The target is the sulfur carrier protein ThiS from Victivallales.

Target sequence: MEILWNGVPREISGGITVAEFLAACGMKPEAVVVELNDEITGAEELCRRLNAGDRLNAFRIVAGG

Starting antibody Fv, with the heavy (H:) and light (L:) chains each numbered sequentially and target residues left unprefixed: VH: QVQLVQSGAEVKKPGSSVKVSCKASGGTDAIVIISWVRQAPGQGLEWMGWIIASLGSANYAQKFQGRVIITADESSNTAYMELNSLKSEDTAVYYCAKAGFDEDDLPTRELMLYLDIWGQGTMVTVSS VL: DIVLTQTPLSLPVSLGDQASISCRSSQSLLGSNGETSLHWYLQKPGQSPKLLIYKVSNRASGVPDRFSGSGSGTDFTLKISRVEAEDLGVYFCSQLSEDLHFTFGAGTKLELK

Co-folded model of the target and the binder:
């Protein structure tokens, strides 16, 4: 199935959750803010399964230095 | 438009705990990250930690690790800071502050944070 | 943690003076994304801190243009071109470190002579 990951089409395994996808991308949830279909995700939404056509974005909290 | 309103002043004995609340009102910001900063009388600002409210994940300054617990209740738009095992050195004004970022950072998906909106402060006095 | 050193700690002025406050960091605040994590706050007497300048030189909403920030790497300056009574208080610089911890300078008190 296909989603938009940070605005770019990405093929994913069917039935995986938002949290599983982010972990597979090497993202640590404590250092990112996640947006699914134009809404910032909460903890409950991280356990939801991704669907074809979902728009998923991650915003990394960055430091200087 | 966003306002942070904190709970009232508290007087505590050494060895006890305090829990300060910070309620956000007037805003609808999607990204809510709340820091806690304290200021002892006549002293500077000391960052204690933050929470990403939507995820409930907290990050703590090393000095406070093990003594501070920061939580959030999204349904009431309220963050909490609990400081345990109080000592007289913990006498301070405790501020909550909501993180902001430059909207020009959104296309890069890399958010450099600063402390945009501050609560009014909560005086916590620890005395025997 | 990154240490921010402010000088002077106290800056006595007359109204109308130019004021200059320095913030030096123990290591570069330039991030890998080319942005610099250095911010300035003003705490007026009896009030909460308020954001003045973010990312070195950007004025927060409602901040008069007599405030300007500059610098790069480890050396940063806040200038007030003509001090007004409402500018009195304590100025703090701040940064967000690689371990995602905020730190503050010790503060510079701007006060009347």
């Amino acid at each position: 199935m296909e989603i938009l990951w940070n605005g770019v089409p990405r093929e994913i395994s069917g039935g995986i959750t938002v949290a599983e996808f982010l972990a597979a991308c090497g993202m640590k949830p404590e250092a990112v803010v996640v947006e699914l279909n134009d809404e910032i995700t909460g903890a409950e939404e991280l356990c939801r399964r991704l669907n074809a056509g979902d728009r998923l974005n991650a915003f990394r909290i960055v430091a200087g230095g | 438009q966003v306002q942070l309103v904190q709970s009232g002043a508290e007087v505590k004995k050494p060895g006890s705990s305090v829990k300060v609340s910070c309620k956000a009102s007037g805003g609808t910001d999607a990204i809510v990250i709340i820091s806690w900063v304290r200021q002892a009388p006549g002293q500077g600002l000391e960052w204690m930690g933050w929470i990403i409210a939507s995820l409930g994940s907290a990050n703590y300054a090393q000095k406070f690790q093990g003594r501070v617990i920061i939580t959030a209740d999204e349904s009431s738009n309220t963050a909490y800071m609990e400081l345990n095992s109080l000592k007289s050195e913990d006498t301070a004004v405790y501020y909550c502050a909501k993180a902001g970022f430059d909207e020009d950072d959104l296309p890069t998906r890399e958010l450099m944070l600063y402390l945009d909106i501050w609560g009014q402060g909560t005086m916590v006095t620890v005395s025997s | 943690d990154i240490v921010l050193t402010q000088t002077p700690l106290s800056l006595p002025v007359s109204l109308g003076d130019q004021a200059s406050i320095s913030c030096r960091s123990s290591q570069s605040l330039l991030g890998s994304n080319g942005e610099t994590s250095l911010h300035w706050y003003l705490q007026k007497p009896g009030q909460s801190p308020k954001l003045l300048i973010y990312k070195v030189s950007n004025r927060a909403s409602g901040v008069p243009d007599r405030f300007s920030g500059s610098g790069s790497g480890t050396d940063f300056t806040l200038k007030i071109s003509r001090v007004e009574a409402e500018d009195l208080g304590v100025y703090f610089c701040s940064q967000l470190s690689e371990d995602l911890h905020f730190t503050f300078g010790a503060g510079t008190k701007l006060e009347l002579k």

Every structure and binding outcome here is a computed prediction, and none comes from an experiment.

Q: What does L:S97V do in CDR-L3, where the serine only grazes A63 and G64?

A: The design is predicted to bind about as tightly as its parent, the best design so far, and is not kept. Valine grazes the same residues, while L:N33 picks up V62 and L:L96 picks up A63. The position probably lies too near the edge of the interface for the swap to matter.

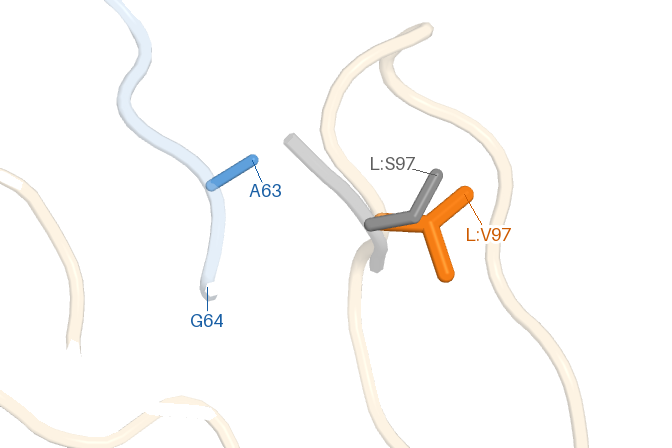
L:S97V beside A63 and G64, with the old side chain in gray, the new one in orange and target residues in blue. The close-ups each come from a single predicted structure, whose polar contacts are dashed; the text counts only contacts that most of the models share.

Q: H:R109 in CDR-H3 hydrogen-bonds to N6 and N57, lies against A58 and F59, and pairs its backbone with that of R60. What happens with H:R109M?

A: Predicted binding is essentially unchanged, so the parent stays. Methionine gives up the side-chain hydrogen bonds but rests against N6, N57 and F59 and keeps the backbone pairing. Arginine's charge appears dispensable.

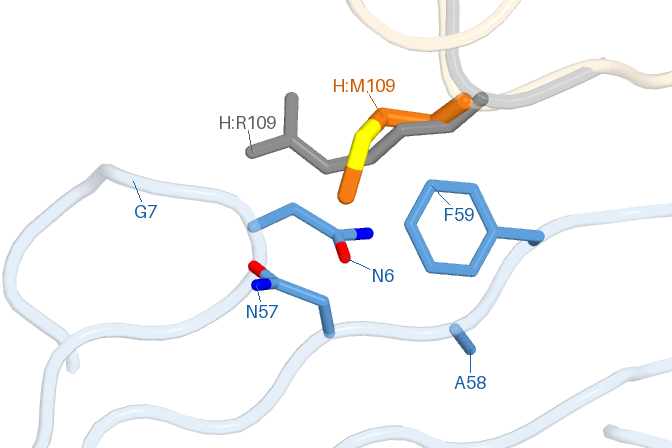
H:R109M with N6, N57, A58 and F59.

Q: How does L:L96V fare, given that this CDR-L3 leucine makes a backbone hydrogen bond with G64?

A: It is predicted to bind much like the parent and is set aside. Valine makes the same bond, which needs only main-chain atoms and so can plausibly survive a shorter side chain.

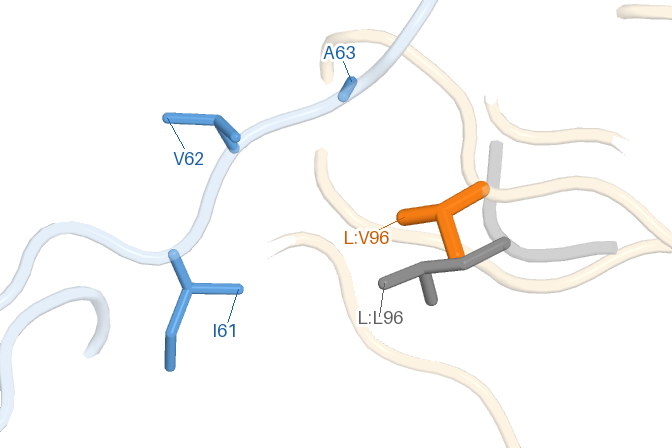
L:L96V near I61, V62 and A63.

Q: In CDR-H2, H:L55 sits against G42 and L46. What comes of H:L55F?

A: Predicted affinity holds level, and the leucine remains. The ring keeps L46 and trades G42 for P29, V32 and V34. Nearby, H:V32 meets V33 and I40, H:I52 meets E30, and H:I31 leaves V33. This nonpolar patch seems to accommodate a larger group without rewarding it.

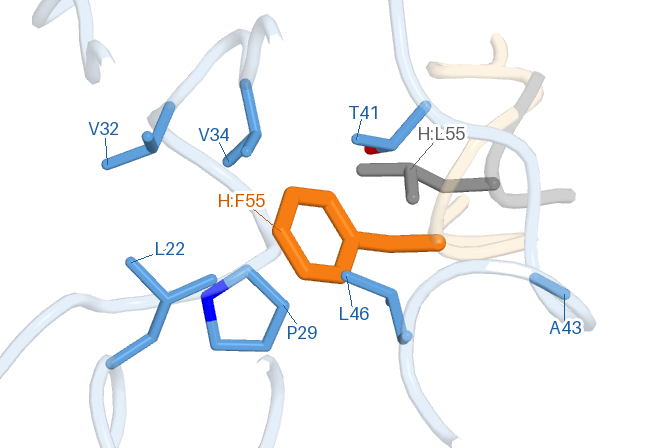
H:L55F among P29, V32, V34 and L46.

Q: What about L:L30I in CDR-L1, where the leucine's backbone bonds to G65, the last residue of the target sequence?

A: The design is predicted to bind neither more tightly nor more weakly, and is not adopted. Isoleucine preserves the backbone bond, and the branching of the side chain apparently matters little.

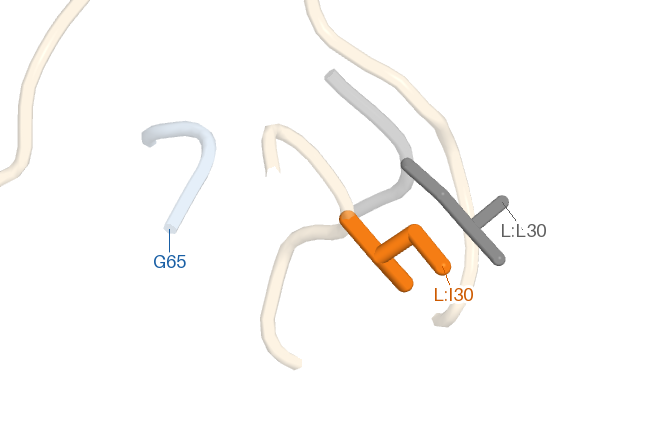
L:L30I next to G65.

Q: H:E110 in CDR-H3 forms a salt bridge with R60 and touches V62. What is the effect of H:E110W?

A: This design is predicted to bind more weakly and is dropped. The modelled complex is too uncertain to assign new contacts. Tryptophan cannot pair with the positive charge of R60, which is a likely cause, though its bulk may also contribute.

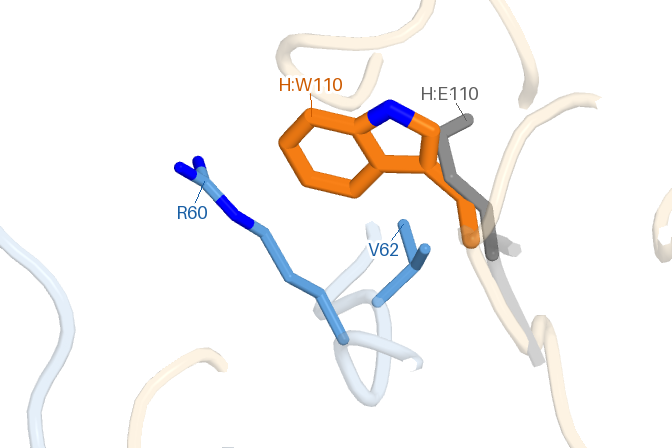
H:E110W with R60 and V62.

Q: Returning to L:L30 and its backbone bond with G65, what does L:L30F do?

A: Predicted binding stays about the same, and so does the parent. Phenylalanine lacks the bond and merely brushes G64 and G65, while H:I52 gains I61 and H:M112 loses V62. Together with the isoleucine result, this suggests that little depends on this position.

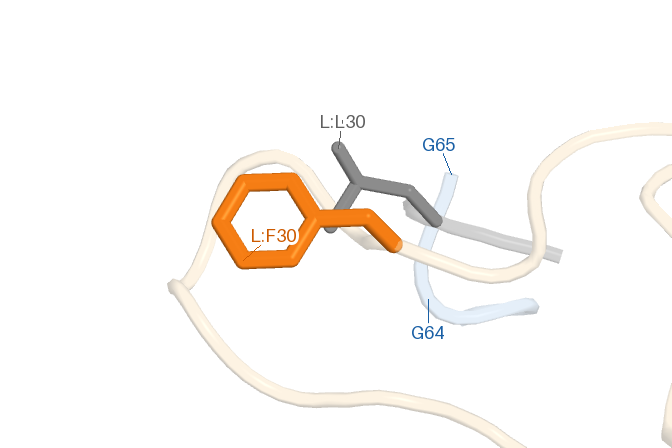
L:L30F beside G64 and G65.

Q: H:D116, near the end of CDR-H3, has no lasting contact with the target. How does H:D116A turn out?

A: The design is predicted to bind more tightly and becomes the parent. Alanine makes no lasting contact either, but others shift: H:I33 meets I61, H:W50 hydrogen-bonds to the backbone of E30, H:I52 touches E30, and H:M112 leaves V62. The effect is presumably indirect, perhaps because removing a charge at the base of CDR-H3 changes how the loops settle.

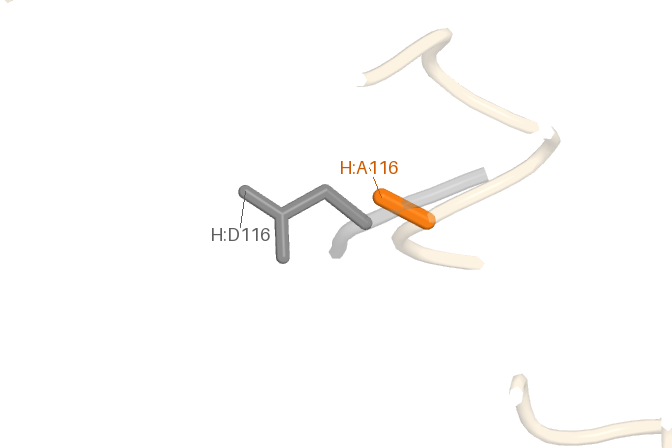
H:D116A, with no target residue close enough to be drawn.

Q: In this parent, H:R109 still bonds to N6, N57 and the backbone of R60, and touches F59. What follows from H:R109N?

A: Tighter binding is predicted, and the mutation is carried forward along with H:D116A. Asparagine lets go of N57 and F59 but keeps its hydrogen bonds to N6 and the R60 backbone. Elsewhere, H:I52 gains V32 and L:L100 gains V62. A compact amide may serve N6 while letting neighboring loops sit closer.

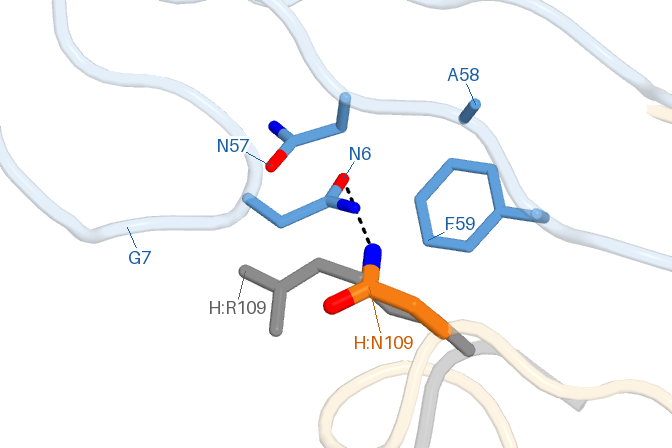
H:R109N with N6, N57, A58 and F59.

Q: What does H:A30P do in CDR-H1, where the alanine just skims I40?

A: It is predicted to bind much more weakly and is discarded. Proline skims I40 too, but H:I31 loses that residue, and both H:W50 and H:I52 lose E30. A backbone bond from L:L96 to G64 evidently does not compensate. Proline's rigid backbone may reshape CDR-H1 and disturb the adjacent CDR-H2.

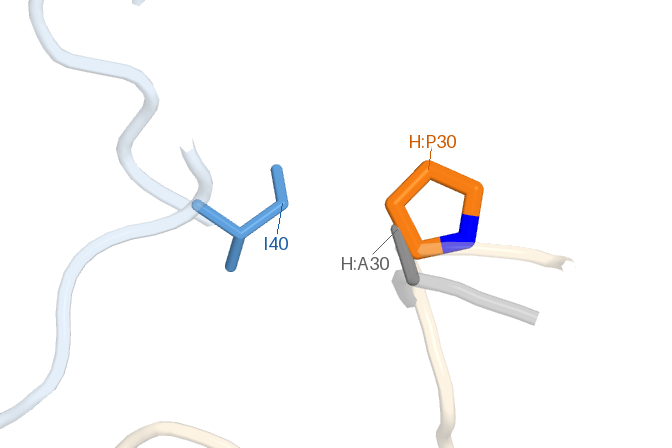
H:A30P next to I40.

Q: H:N109 hydrogen-bonds to N6 and to the backbone of R60. How does H:N109L compare?

A: The design is predicted to bind far more weakly, so asparagine stays. Leucine keeps the backbone pairing and touches N6, N57 and F59, but cannot hydrogen-bond through its side chain. H:I33 also loses I61, H:W50 loses E30 and H:I52 loses A31. Methionine went without the N6 bond at no predicted cost in the starting design, so that bond is unlikely to be the whole explanation. Leucine's branched bulk may also disrupt the arrangement that this parent has adopted.

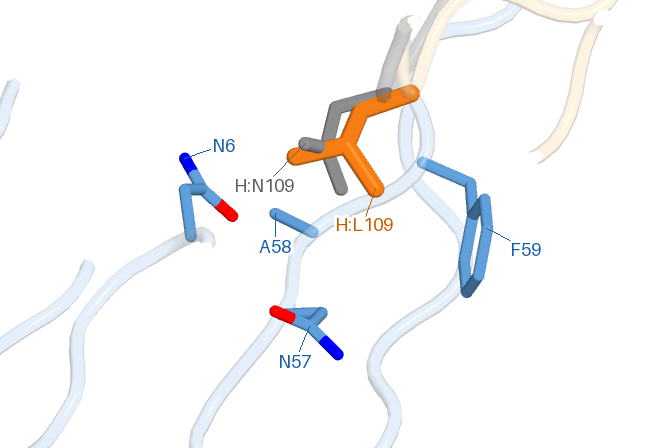
H:N109L with N6, N57, A58 and F59.

Q: H:L111 in CDR-H3 leans on F59 and makes backbone hydrogen bonds with R60 and V62. What happens with H:L111F?

A: Predicted affinity falls sharply, and the mutation is not kept. Phenylalanine retains the backbone bonds and F59, and spreads onto V33, R60 and I61. However, H:I33 loses I61, and H:I52 loses A31 and V32. The ring probably gains its own contacts by pushing the target away from these other residues.

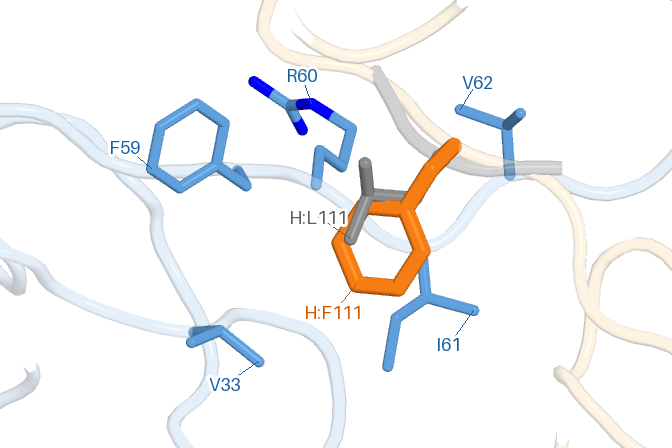
H:L111F among V33, F59, R60, I61 and V62.

Q: In CDR-L3, L:E98 lies against A63 and G65. What does the charge reversal L:E98R bring?

A: This design is predicted to bind much more weakly, and the glutamate remains. Arginine touches G65 and hydrogen-bonds to its backbone, while L:S28 and L:L96 form backbone bonds with G65 and G64, respectively. Meanwhile H:I33 loses I61, and H:W50 and H:I52 lose E30. A firmer hold on the glycine tail may draw the target away from more valuable heavy-chain contacts.

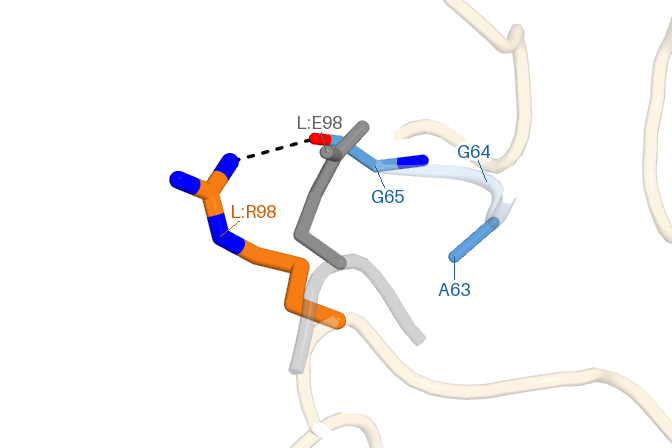
L:E98R beside A63, G64 and G65.

Q: H:I52 in CDR-H2 nestles among E30, A31, V32 and I61. What is the result of H:I52L?

A: A large drop in binding is predicted, so the parent stands. Leucine touches only V33, which H:L111 now reaches as well. H:I33 loses I61, and the hydrogen bonds from H:W50 and H:S57 to the backbones of E30 and P29 disappear. Since the two side chains are isomers, shape is the likely cause: isoleucine branches closer to the backbone and seems to fit this spot better.

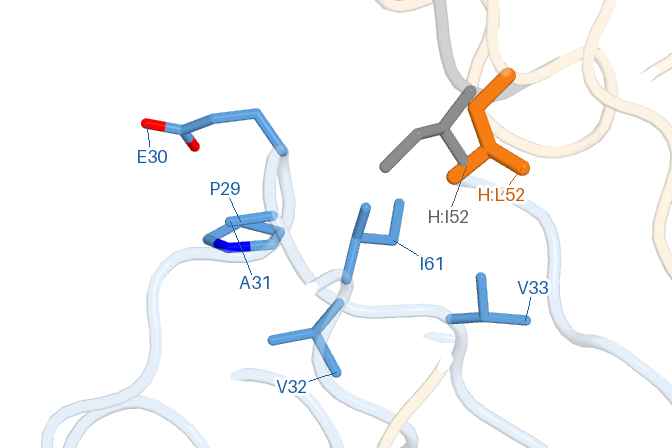
H:I52L with P29, E30, A31, V32, V33 and I61.

Q: In the current parent, L:L96 only lightly touches I61, V62 and A63. How does L:L96P fare?

A: It is predicted to bind far more weakly and is rejected. No reliable placement on the target emerges, so its contacts are unknown. Valine was tolerated here earlier, which points to proline's effect on the backbone: it restricts the conformation and removes the amide hydrogen, possibly distorting CDR-L3.

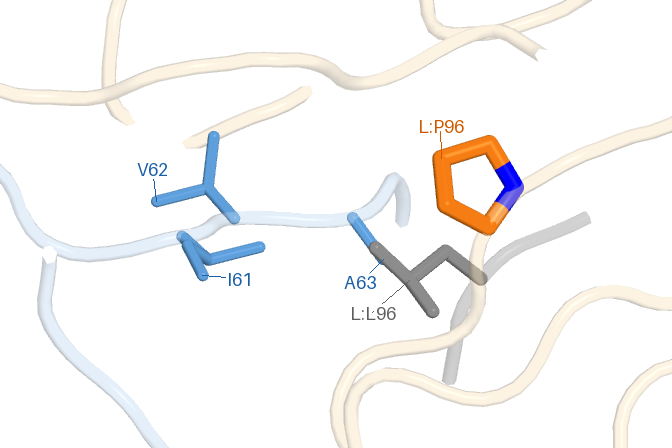
L:L96P near I61, V62 and A63.

Q: H:W50 in CDR-H2 hydrogen-bonds to the backbone of E30 and rests on I61. What does H:W50Y do?

A: The design is predicted to bind more tightly and takes over as the parent. Tyrosine keeps both interactions, offering a hydroxyl in place of the indole NH, while H:I31 loses I40. The smaller ring may fit more comfortably, but the contacts do not explain the gain.

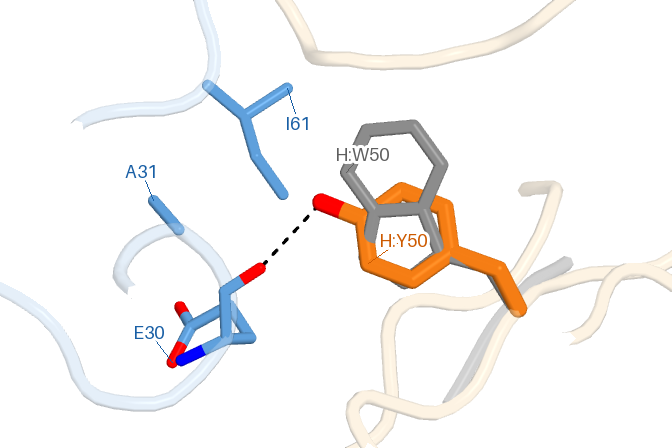
H:W50Y with E30, A31 and I61.

Q: Which design is best overall?

A: It is H:W50Y/H:R109N/H:D116A, which has a confidently modelled interface and is predicted to bind much more tightly than the starting antibody.

Its sequence: VH: QVQLVQSGAEVKKPGSSVKVSCKASGGTDAIVIISWVRQAPGQGLEWMGYIIASLGSANYAQKFQGRVIITADESSNTAYMELNSLKSEDTAVYYCAKAGFDEDDLPTNELMLYLAIWGQGTMVTVSS VL: DIVLTQTPLSLPVSLGDQASISCRSSQSLLGSNGETSLHWYLQKPGQSPKLLIYKVSNRASGVPDRFSGSGSGTDFTLKISRVEAEDLGVYFCSQLSEDLHFTFGAGTKLELK

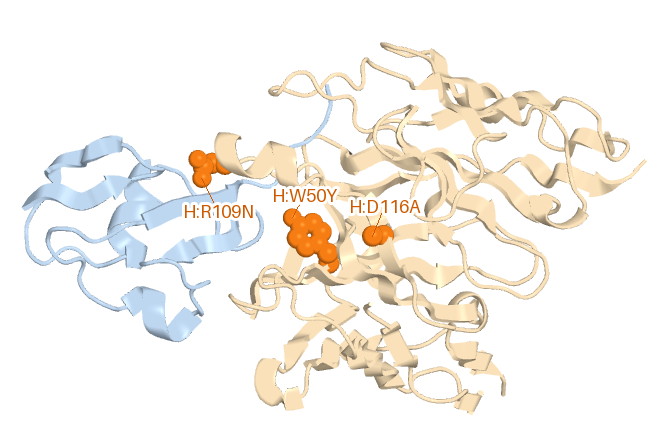
The whole final complex, with the target in pale blue, the binder in pale orange and the side chains that differ from the start as orange spheres.

Q: What does this target want from a binder?

A: The predictions favor a CDR-H3 that pairs its backbone with R60 and V62 through H:N109 and H:L111. Along that stretch they favor a small polar amide at H:109 facing N6, an acid at H:110 for R60, and leucine over phenylalanine at H:111 against F59. At the base of the loop, H:116 does better as alanine than as aspartate.

They also favor a close fit between CDR-H2 and the target's P29 to V32 segment, with tyrosine at H:50 bonding to the E30 backbone, isoleucine at H:52, and H:S57 bonding to the P29 backbone. I61 is surrounded by H:I33, H:Y50, H:I52, H:L113 and L:L100. The nonpolar swaps tried at H:55, L:30 and L:97 make little predicted difference.

The changes to avoid are proline at H:30 or L:96, leucine at H:52 or H:109, large rings at H:110 or H:111, and arginine at L:98. Extra contacts, including those with the glycine tail, are not predicted to help when they come at the expense of the hold on I61 and the region around E30.